# Designing a minibinder against a bacterial LamG domain-containing protein

The target is a bacterial LamG domain-containing protein: MMNRYAIWTAIALVFAVAVYADEAAAPKEMKGMPLVYSDEFDSGIEKWTMTDPAAWKVVDDNGNKALSLYAESKYEPPVRSPKNIARIKDLNVGDCVIEVKMKQTGREYGHRDMCIFFGYTDPSHFYYVHLATKADEHANSIFLVNGTPRVSIAQERTGGTAWTDAYHTVRIERDTQVGTILVYFDDMTKPIMKATDKTFASGGIGFGSFDDVGNIDSVRVWGKVADKK

The starting binder is: MTKLEEVKQKLKEAVERGSSFTFKQSFRKGKVEVVVDFGPMNPERTDFEITVQVFKYNDDGSLDDDYPGEIYLNNYDDAVKEIEKV

Folding the sequences together gives this model.
């Protein structure tokens, strides 16, 4: 029997590979919902659509494929809302858990951000989570876009998201019956944002940034698939 | 041309073209960063908004807690006044 330290070291290599590989392989279920999408970007991006495809590419980031938002978008949104959106084609979910590894690669400043999109039906109707270094009326919150410029709907949130030069794990939990939205950053035991809103019962899933850059990897979606309308 | 003058020129061009375009530019003056943004308020692109954000940084590179937030403006002259306060 290996001692606890040797098991952790072997499990930290195999657990870094196997915990990383187990998280990469993704549990079949999360909170009672099946895995409906998983992507490590090893097979290209044919399942993705972008607001400006020229701003995105698959990169090799220290031996791992990642989807990189690397350039300024030329997309002009119809209302004040994010410019940089990569969406999973043909995925439409109601209740869900979204988990992703994100690395913000832009310069350090107060609105340095990455975003996660859900409930997406068209360019003027979606939720997004804005994960930025400093919170204000238009940063580091949960946002509703409902035919008008984005509106902050977070009822609780931290003063900012602690981006570093490393990948961070972000999770969103969505319950459409109660209307809850919970956002987690690295620590899955304590959400960094909470909201309640029932405006969108289902929609597409996407990732990006309001107007900044970053890398996305290990995309996981558990949820109940809904018919797209 | 300074970065400040470049931002003012780009903002003037954006306002003259109307809300058909978006733009975001920033510049630093010492430990202060100003970010200027312009974009449409509605799908018809008949209304636009200029935002001016002022970020102040401590010597260690961290953001100063005295962060004033975004200032919202709808014309070039008022936006230039805010930008030039820096």
């Amino acid at each position: 029997m290996m001692n606890r330290y040797a098991i952790w070291t072997a499990i930290a290599l195999v657990f870094a590979v196997a915990v990383y590989a187990d998280e990469a392989a993704a549990p079949k279920e999360m909170k009672g919902m099946p895995l409906v999408y998983s992507d490590e970007f090893d097979s290209g991006i044919e399942k993705w659509t972008m607001t400006d495809p020229a701003a995105w590419k698959v990169v090799d980031d220290n031996g791992n494929k990642a989807l990189s938002l690397y350039a300024e978008s030329k997309y002009e949104p119809p209302v004040r809302s994010p410019k940089n959106i990569a969406r999973i084609k043909d995925l439409n979910v109601g209740d869900c858990v979204i988990e992703v590894k994100m690395k913000q690669t832009g310069r350090e400043y107060g609105h340095r951000d990455m975003c996660i999109f859900f409930g997406y039906t068209d360019p003027s109707h979606f939720y997004y989570v804005h994960l930025a270094t400093k919170a204000d009326e238009h940063a580091n919150s949960i946002f509703l876009v409902n035919g008008t410029p984005r509106v902050s709907i977070a009822q609780e949130r931290t003063g900012g998201t602690a981006w570093t030069d490393a990948y961070h794990t972000v999770r969103i939990e969505r319950d459409t019956q109660v209307g809850t939205i919970l956002v987690y950053f690295d620590d899955m035991t304590k959400p960094i944002m909470k909201a309640t809103d029932k405006t969108f019962a289902s929609g597409g899933i996407g990732f990006g940034s309001f107007d900044d850059v970053g890398n996305i990897d290990s995309v996981r979606v558990w949820g109940k698939v809904a018919d797209k309308k | 041309m300074t970065k400040l003058e470049e931002v003012k020129q780009k903002l003037k061009e954006a306002v003259e073209r109307g809300s058909s375009f978006t733009f975001k530019q920033s510049f630093r003056k010492g430990k202060v960063e100003v970010v200027v943004d312009f974009g449409p308020m509605n799908p018809e692109r008949t209304d636009f908004e200029i935002t001016v954000q002022v970020f102040k940084y401590n010597d260690d590179g961290s953001l100063d807690d005295d962060y004033p937030g975004e200032i919202y403006l709808n014309n070039y002259d008022d936006a230039v006044k805010e930008i030039e306060k820096v």

Nothing here is measured in the lab; all structures and binding effects are computational predictions.

Step 1. With V to E at position 35 and Q to T at position 53, the binder is predicted to outperform the starting design. The start has no reliable placement on the target, whereas the binder's T53, on its third strand, now rests against target Y109. E35, on the second strand, finds no lasting partner. Neither mutation can be credited alone, and both carry forward in the running best.

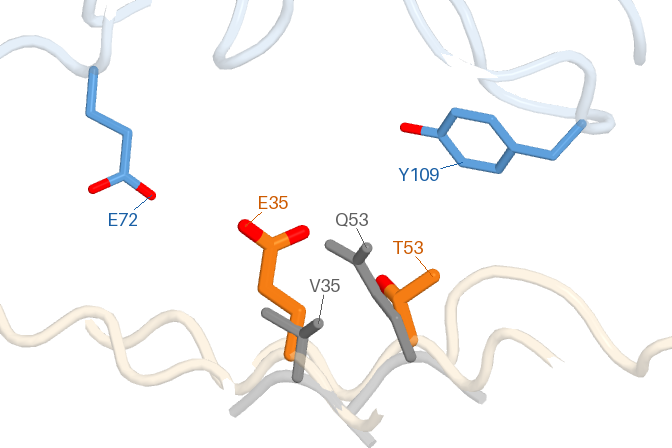
Positions 35 (V to E) and 53 (Q to T) near target E72 and Y109, with the old binder overlaid on the new pose, old side chains gray, new ones orange and target residues blue. Dashes in these pictures mark polar contacts in a single prediction; the text counts only contacts that most of the models share.

Step 2. For Y to R at position 67 and G to K at position 69, predicted affinity is severely compromised. Neither the loop tyrosine nor the fourth-strand glycine has a steady hold on the target, yet the variant cannot be placed with confidence. Lost contacts don't explain this, and both mutations are dropped.

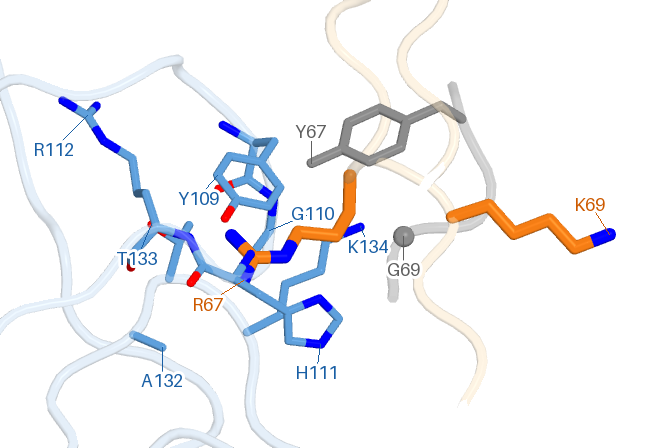
Y to R at position 67 and G to K at position 69, overlaid on the earlier pose near target Y109, H111 and K134.

Step 3. Combining T to E at position 22 with R to K at position 45 appears, in the model, to impair binding badly. In the running best, these loop residues give a hydrogen bond from T22 to target K83 and a salt bridge from R45 to target E76. The variant has no dependable pose. Lysine keeps the charge but lacks arginine's reach, which may matter, though either mutation could be responsible. Neither stays.

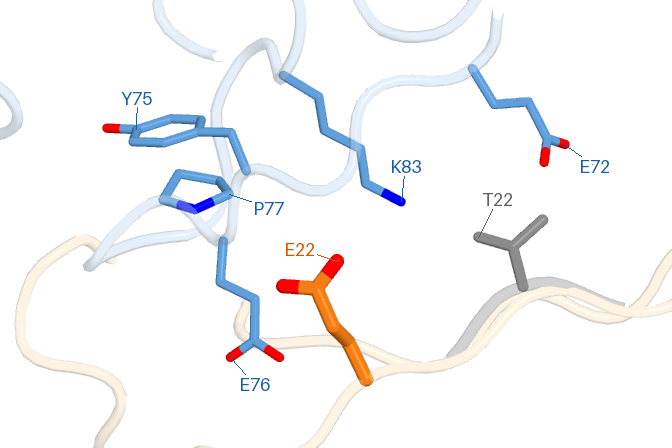
T to E at position 22, overlaid on the earlier pose near target E72, E76 and K83.

Step 4. The variant with R to L at position 45 and Y to Q at position 67 behaves as a much weaker binder in the prediction. Leucine cannot form R45's salt bridge with target E76, and again no clear pose emerges. Both variants lacking R45 fare badly, but so do both lacking Y67, so the cause remains open. The pair is discarded.

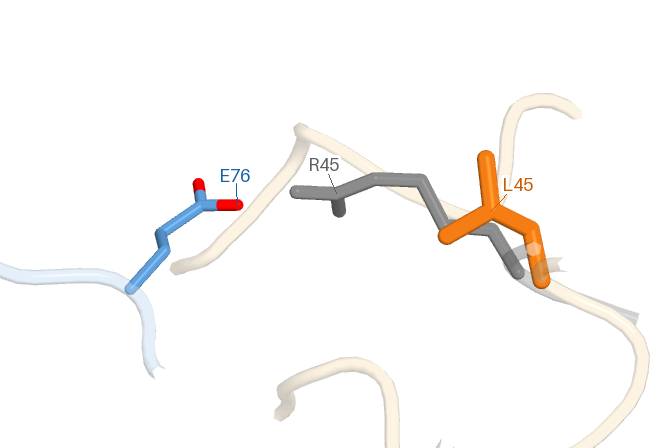
R to L at position 45, overlaid on the earlier pose beside target E76.

Step 5. With T to G at position 22 and F to K at position 23, the binder is predicted to far outperform the running best. G22 gives up threonine's hydrogen bond to target K83 and only grazes S73 and K74, while K23 lies against target E72, where phenylalanine had no steady partner. The binder's S19 and S20 gain hydrogen bonds to target E76, and its K24 backbone gains one to E72, although T53 leaves Y109. A more flexible, more positive loop plausibly suits this acidic patch. Both mutations join the running best.

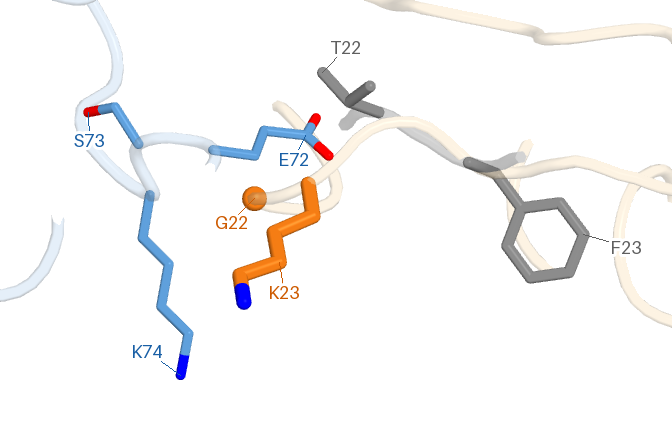
T to G at position 22 and F to K at position 23 near target E72, S73 and K74, with the old binder overlaid on the new pose.

Step 6. For D to Q at position 37 and L to H at position 63, computed affinity falls sharply. The binder's D37, on the second strand, forms salt bridges with target R80 and K83 despite sitting near the like-charged D211, and loop residue L63 leans on target R107. The variant has no trustworthy pose. Neutralizing D37 is a plausible cause, though the histidine may contribute, and neither is kept.

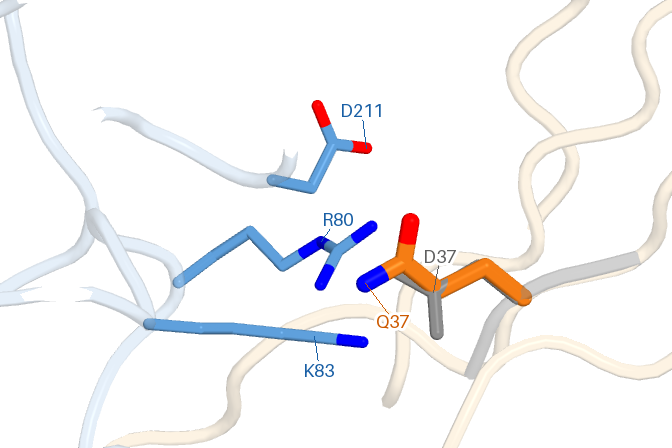
D to Q at position 37, overlaid on the earlier pose near target R80, K83 and D211.

Step 7. G to V at position 69 appears to impair predicted binding severely. Neither residue holds a steady target contact. Elsewhere, the binder's P68 meets target Y109 and its S19 loses the hydrogen bond to E76, which hardly explains so large a drop. Since lysine here was also part of a poor variant, the binder may need glycine's small size or backbone freedom. G69 stays.

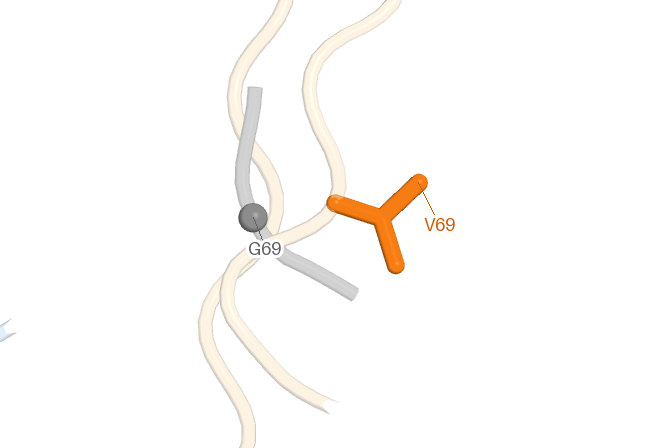
G to V at position 69, with no target residue close enough to draw.

Step 8. The variant with S to A at position 19 and K to R at position 24 is modelled as a weaker binder. Alanine lacks the hydroxyl that bonds to target E76 and now only brushes it. R24 keeps lysine's contacts with target E72 and D211, adding a salt bridge to E72 and a hydrogen bond to the D211 backbone. The lost serine bond may outweigh these gains, and the pair is set aside.

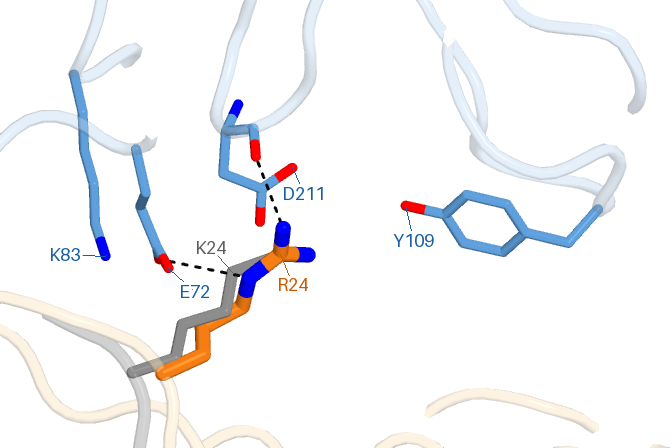
K to R at position 24, with target E72, K83, Y109 and D211.

Step 9. With L to Y at position 63, the binder is predicted to perform like the running best. The larger side chain trades target R107 for E108 and Y109, while the binder's Y57 picks up a hydrogen bond to R107. The exchange looks roughly even, and leucine remains.

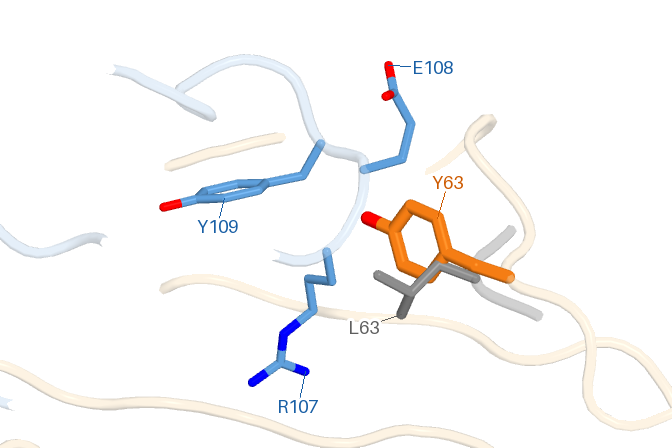
L to Y at position 63, with target R107, E108 and Y109.

Step 10. For E to P at position 49, predicted affinity is heavily compromised. The binder's E49, on the third strand, lies against target R80 and forms salt bridges with both R80 and R150. With proline, the model finds no convincing pose. Proline removes the charge and also a backbone hydrogen-bond donor that strands rely on, so both interface and fold may suffer. E49 is retained.

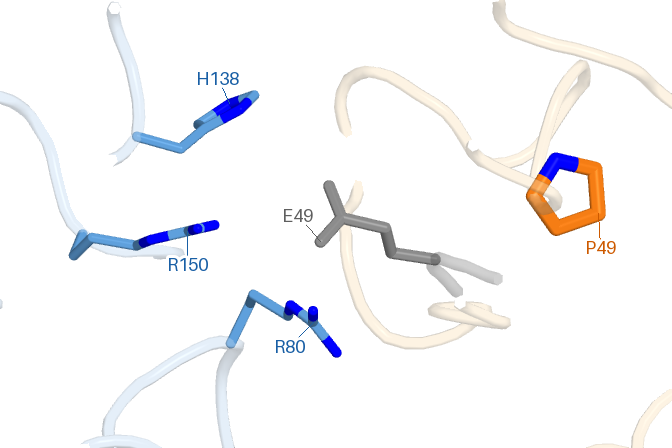
E to P at position 49, with target R80, H138 and R150.

Step 11. Pairing S to T at position 19 with P to N at position 40 appears to have no real effect on computed binding. Threonine preserves the hydroxyl bond to target E76. N40, on the second strand, hydrogen-bonds to E76 where proline simply touched it, and the backbone-to-backbone bond with target R80 survives. The binder's E49 fits less closely against R80. With the main bonds conserved and no net gain, the running best stands.

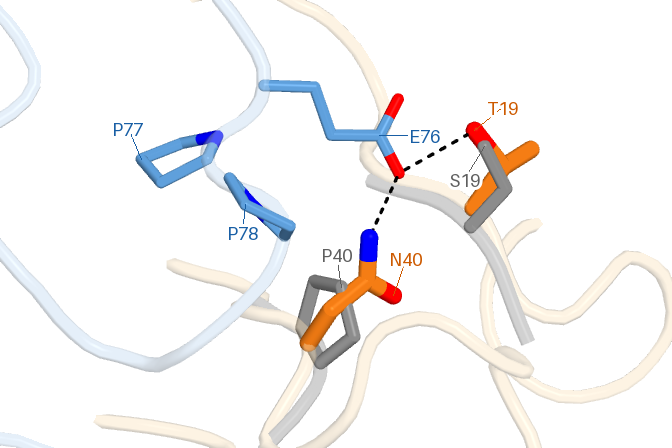
S to T at position 19 and P to N at position 40, with target E76, P77 and P78.

Step 12. The variant with G to Y at position 39 and E to Y at position 49 behaves as a poorer binder in the model. G39 hardly reaches target R80, whereas both tyrosines press against it and hydrogen-bond to it, and Y39 also meets F210. The binder's P40 and R45 gain contacts too. However, the salt bridges from position 49 vanish, along with D37's bridge to R80 and the S19 bond to E76. R80 seems to prefer acidic partners to aromatic bulk, and both tyrosines are dropped.

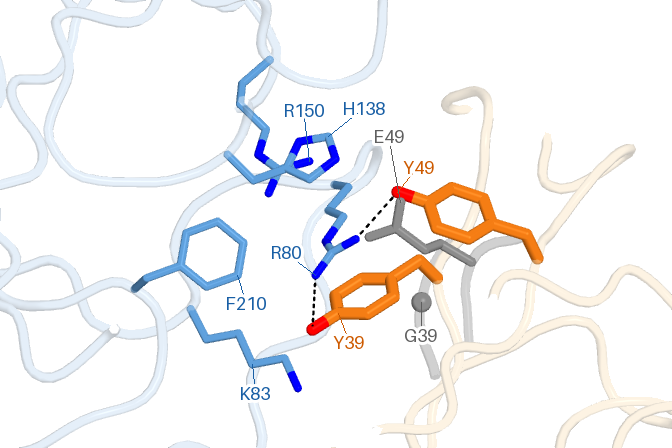
G to Y at position 39 and E to Y at position 49, with target R80, R150 and F210.

Step 13. With Y to G at position 57 and E to Q at position 70, the binder is expected to match the running best. Loop residue Y57 only skims target R107, so glycine gives up little. On the fourth strand, Q70 keeps glutamate's close fit and hydrogen bond to target H111, suggesting the charge is dispensable. New bonds from the binder's K24 to target D211 and its Y72 to D136 bring no net benefit, and neither mutation is adopted.

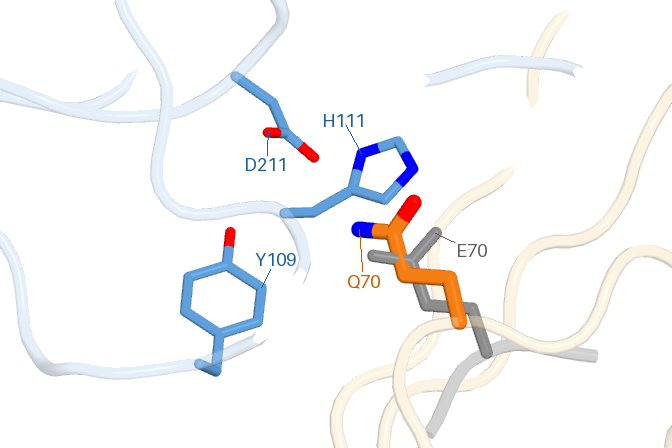
E to Q at position 70, with target Y109, H111 and D211.

Step 14. For E to K at position 35 and F to L at position 55, modelled affinity is compromised. In the running best, E35 forms a salt bridge with target R107, and third-strand F55 rests against R107 and Y109. Lysine reverses the charge and loses the bridge, while the smaller leucine scarcely reaches Y109. Either loss could explain the decline, and both original residues stay.

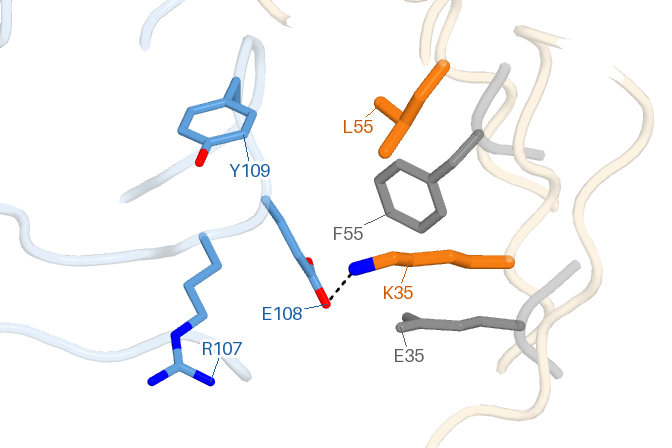
E to K at position 35 and F to L at position 55, with target R107, E108 and Y109.

Step 15. L to E at position 63 appears to impair binding in the prediction. The side chain moves from target R107 to E108, putting one acid beside another. Tyrosine is tolerated next to E108, so the negative charge or lost hydrophobic surface is the likely problem. Leucine is kept.

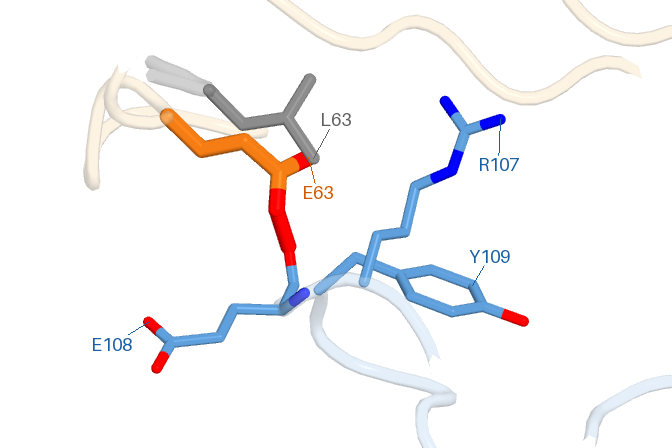
L to E at position 63, with target R107, E108 and Y109.

Step 16. The variant with K to R at position 24 is predicted to be a greatly improved binder. The pose shifts: R24 leaves target E72, keeps the D211 salt bridge, nestles against H111 and F210, and hydrogen-bonds to H111. Arginine's flat, charged tip probably suits this mix of rings and acid. The binder's K23 now reaches D211, its F21 backbone bonds to K83, and its E35 switches from R107 to H111. Comparison with step 8 points to A19 as the liability there, although the S19 bond to E76 disappears here too, so that bond is not the whole explanation. R24 enters the running best.

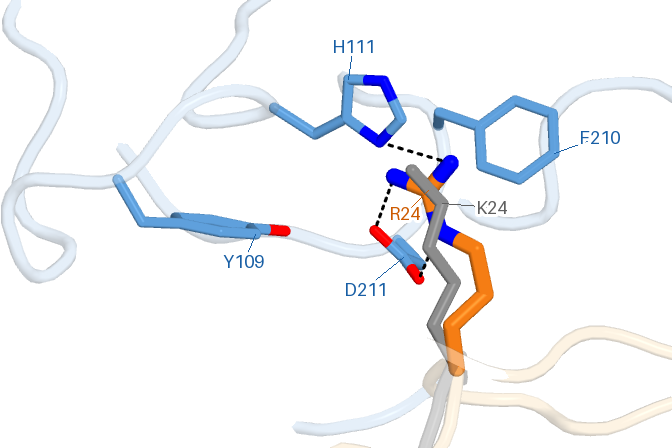
K to R at position 24 near target H111, F210 and D211, with the old binder overlaid on the new pose.

Step 17. With Y to V at position 67 and Y to D at position 72, the binder is predicted to fall far short of the running best. Position 67 just grazes target K134 either way. The binder's Y72, on the fourth strand, hydrogen-bonds to target E137 and lies against H138, while the short aspartate only brushes H138 and R80. R24 also loses its close fit with H111. Losing Y72 is the more visible cost, but every variant lacking Y67 has fared badly too. Neither mutation is kept.

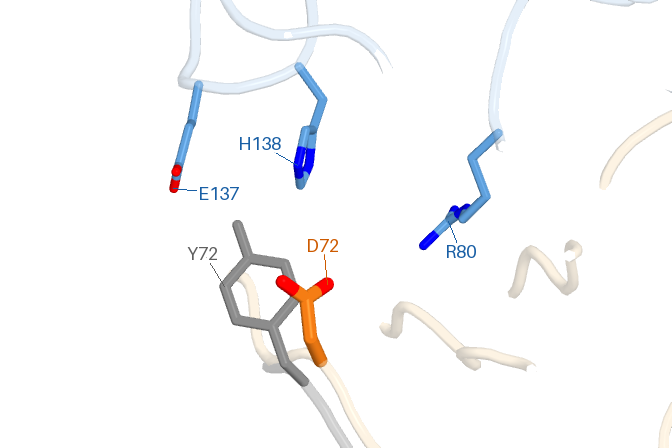
Y to D at position 72, with target R80, E137 and H138.

The best design overall comes from step 16. It carries T to G at position 22, F to K at 23, K to R at 24, V to E at 35 and Q to T at 53, and is predicted to bind far better than the start, with a confidently modelled interface.

Its sequence is: MTKLEEVKQKLKEAVERGSSFGKRQSFRKGKVEVEVDFGPMNPERTDFEITVTVFKYNDDGSLDDDYPGEIYLNNYDDAVKEIEKV

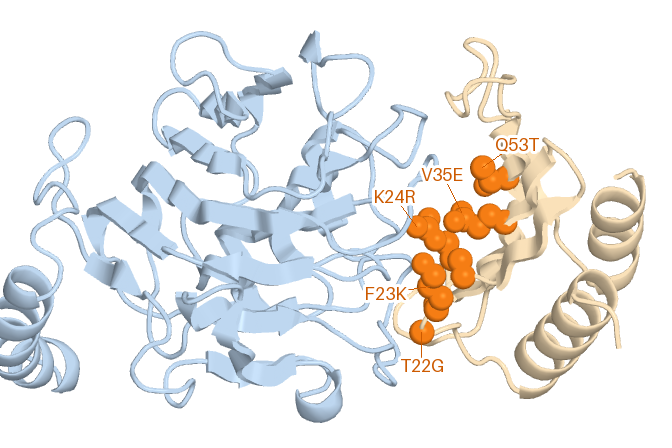
The final complex, with the target pale blue, the binder pale orange and side chains that differ from the start as orange spheres.

So what does this target want? The predictions favor a positive binder loop facing target E72 and D211, with G22 and K23 followed by arginine at position 24, which also engages H111 and F210. Target E76 takes a hydroxyl from the binder's S20 and a salt bridge from its R45. Target R80 favors acids at binder positions 37 and 49, supported by a hydrogen bond from T51 and a backbone bond from position 40.

Around target H111, the favored design places E35, T53 and an aromatic F55. Further out, the binder's E33 and D65 pair with target R107 and K134, an uncharged, hydrophobic residue at 63 meets G110 and K134, and Y72 reaches E137 and H138. Several of these are supported only by the modelled contacts or by paired mutations.

The predictions argue against proline at binder position 49, glutamate at 63, alanine at 19 and replacing G69. Less directly, they discourage removing the charges at 37 and 45, reversing the charge at 35, crowding target R80 with tyrosines, and giving up the rings at 55, 67 or 72.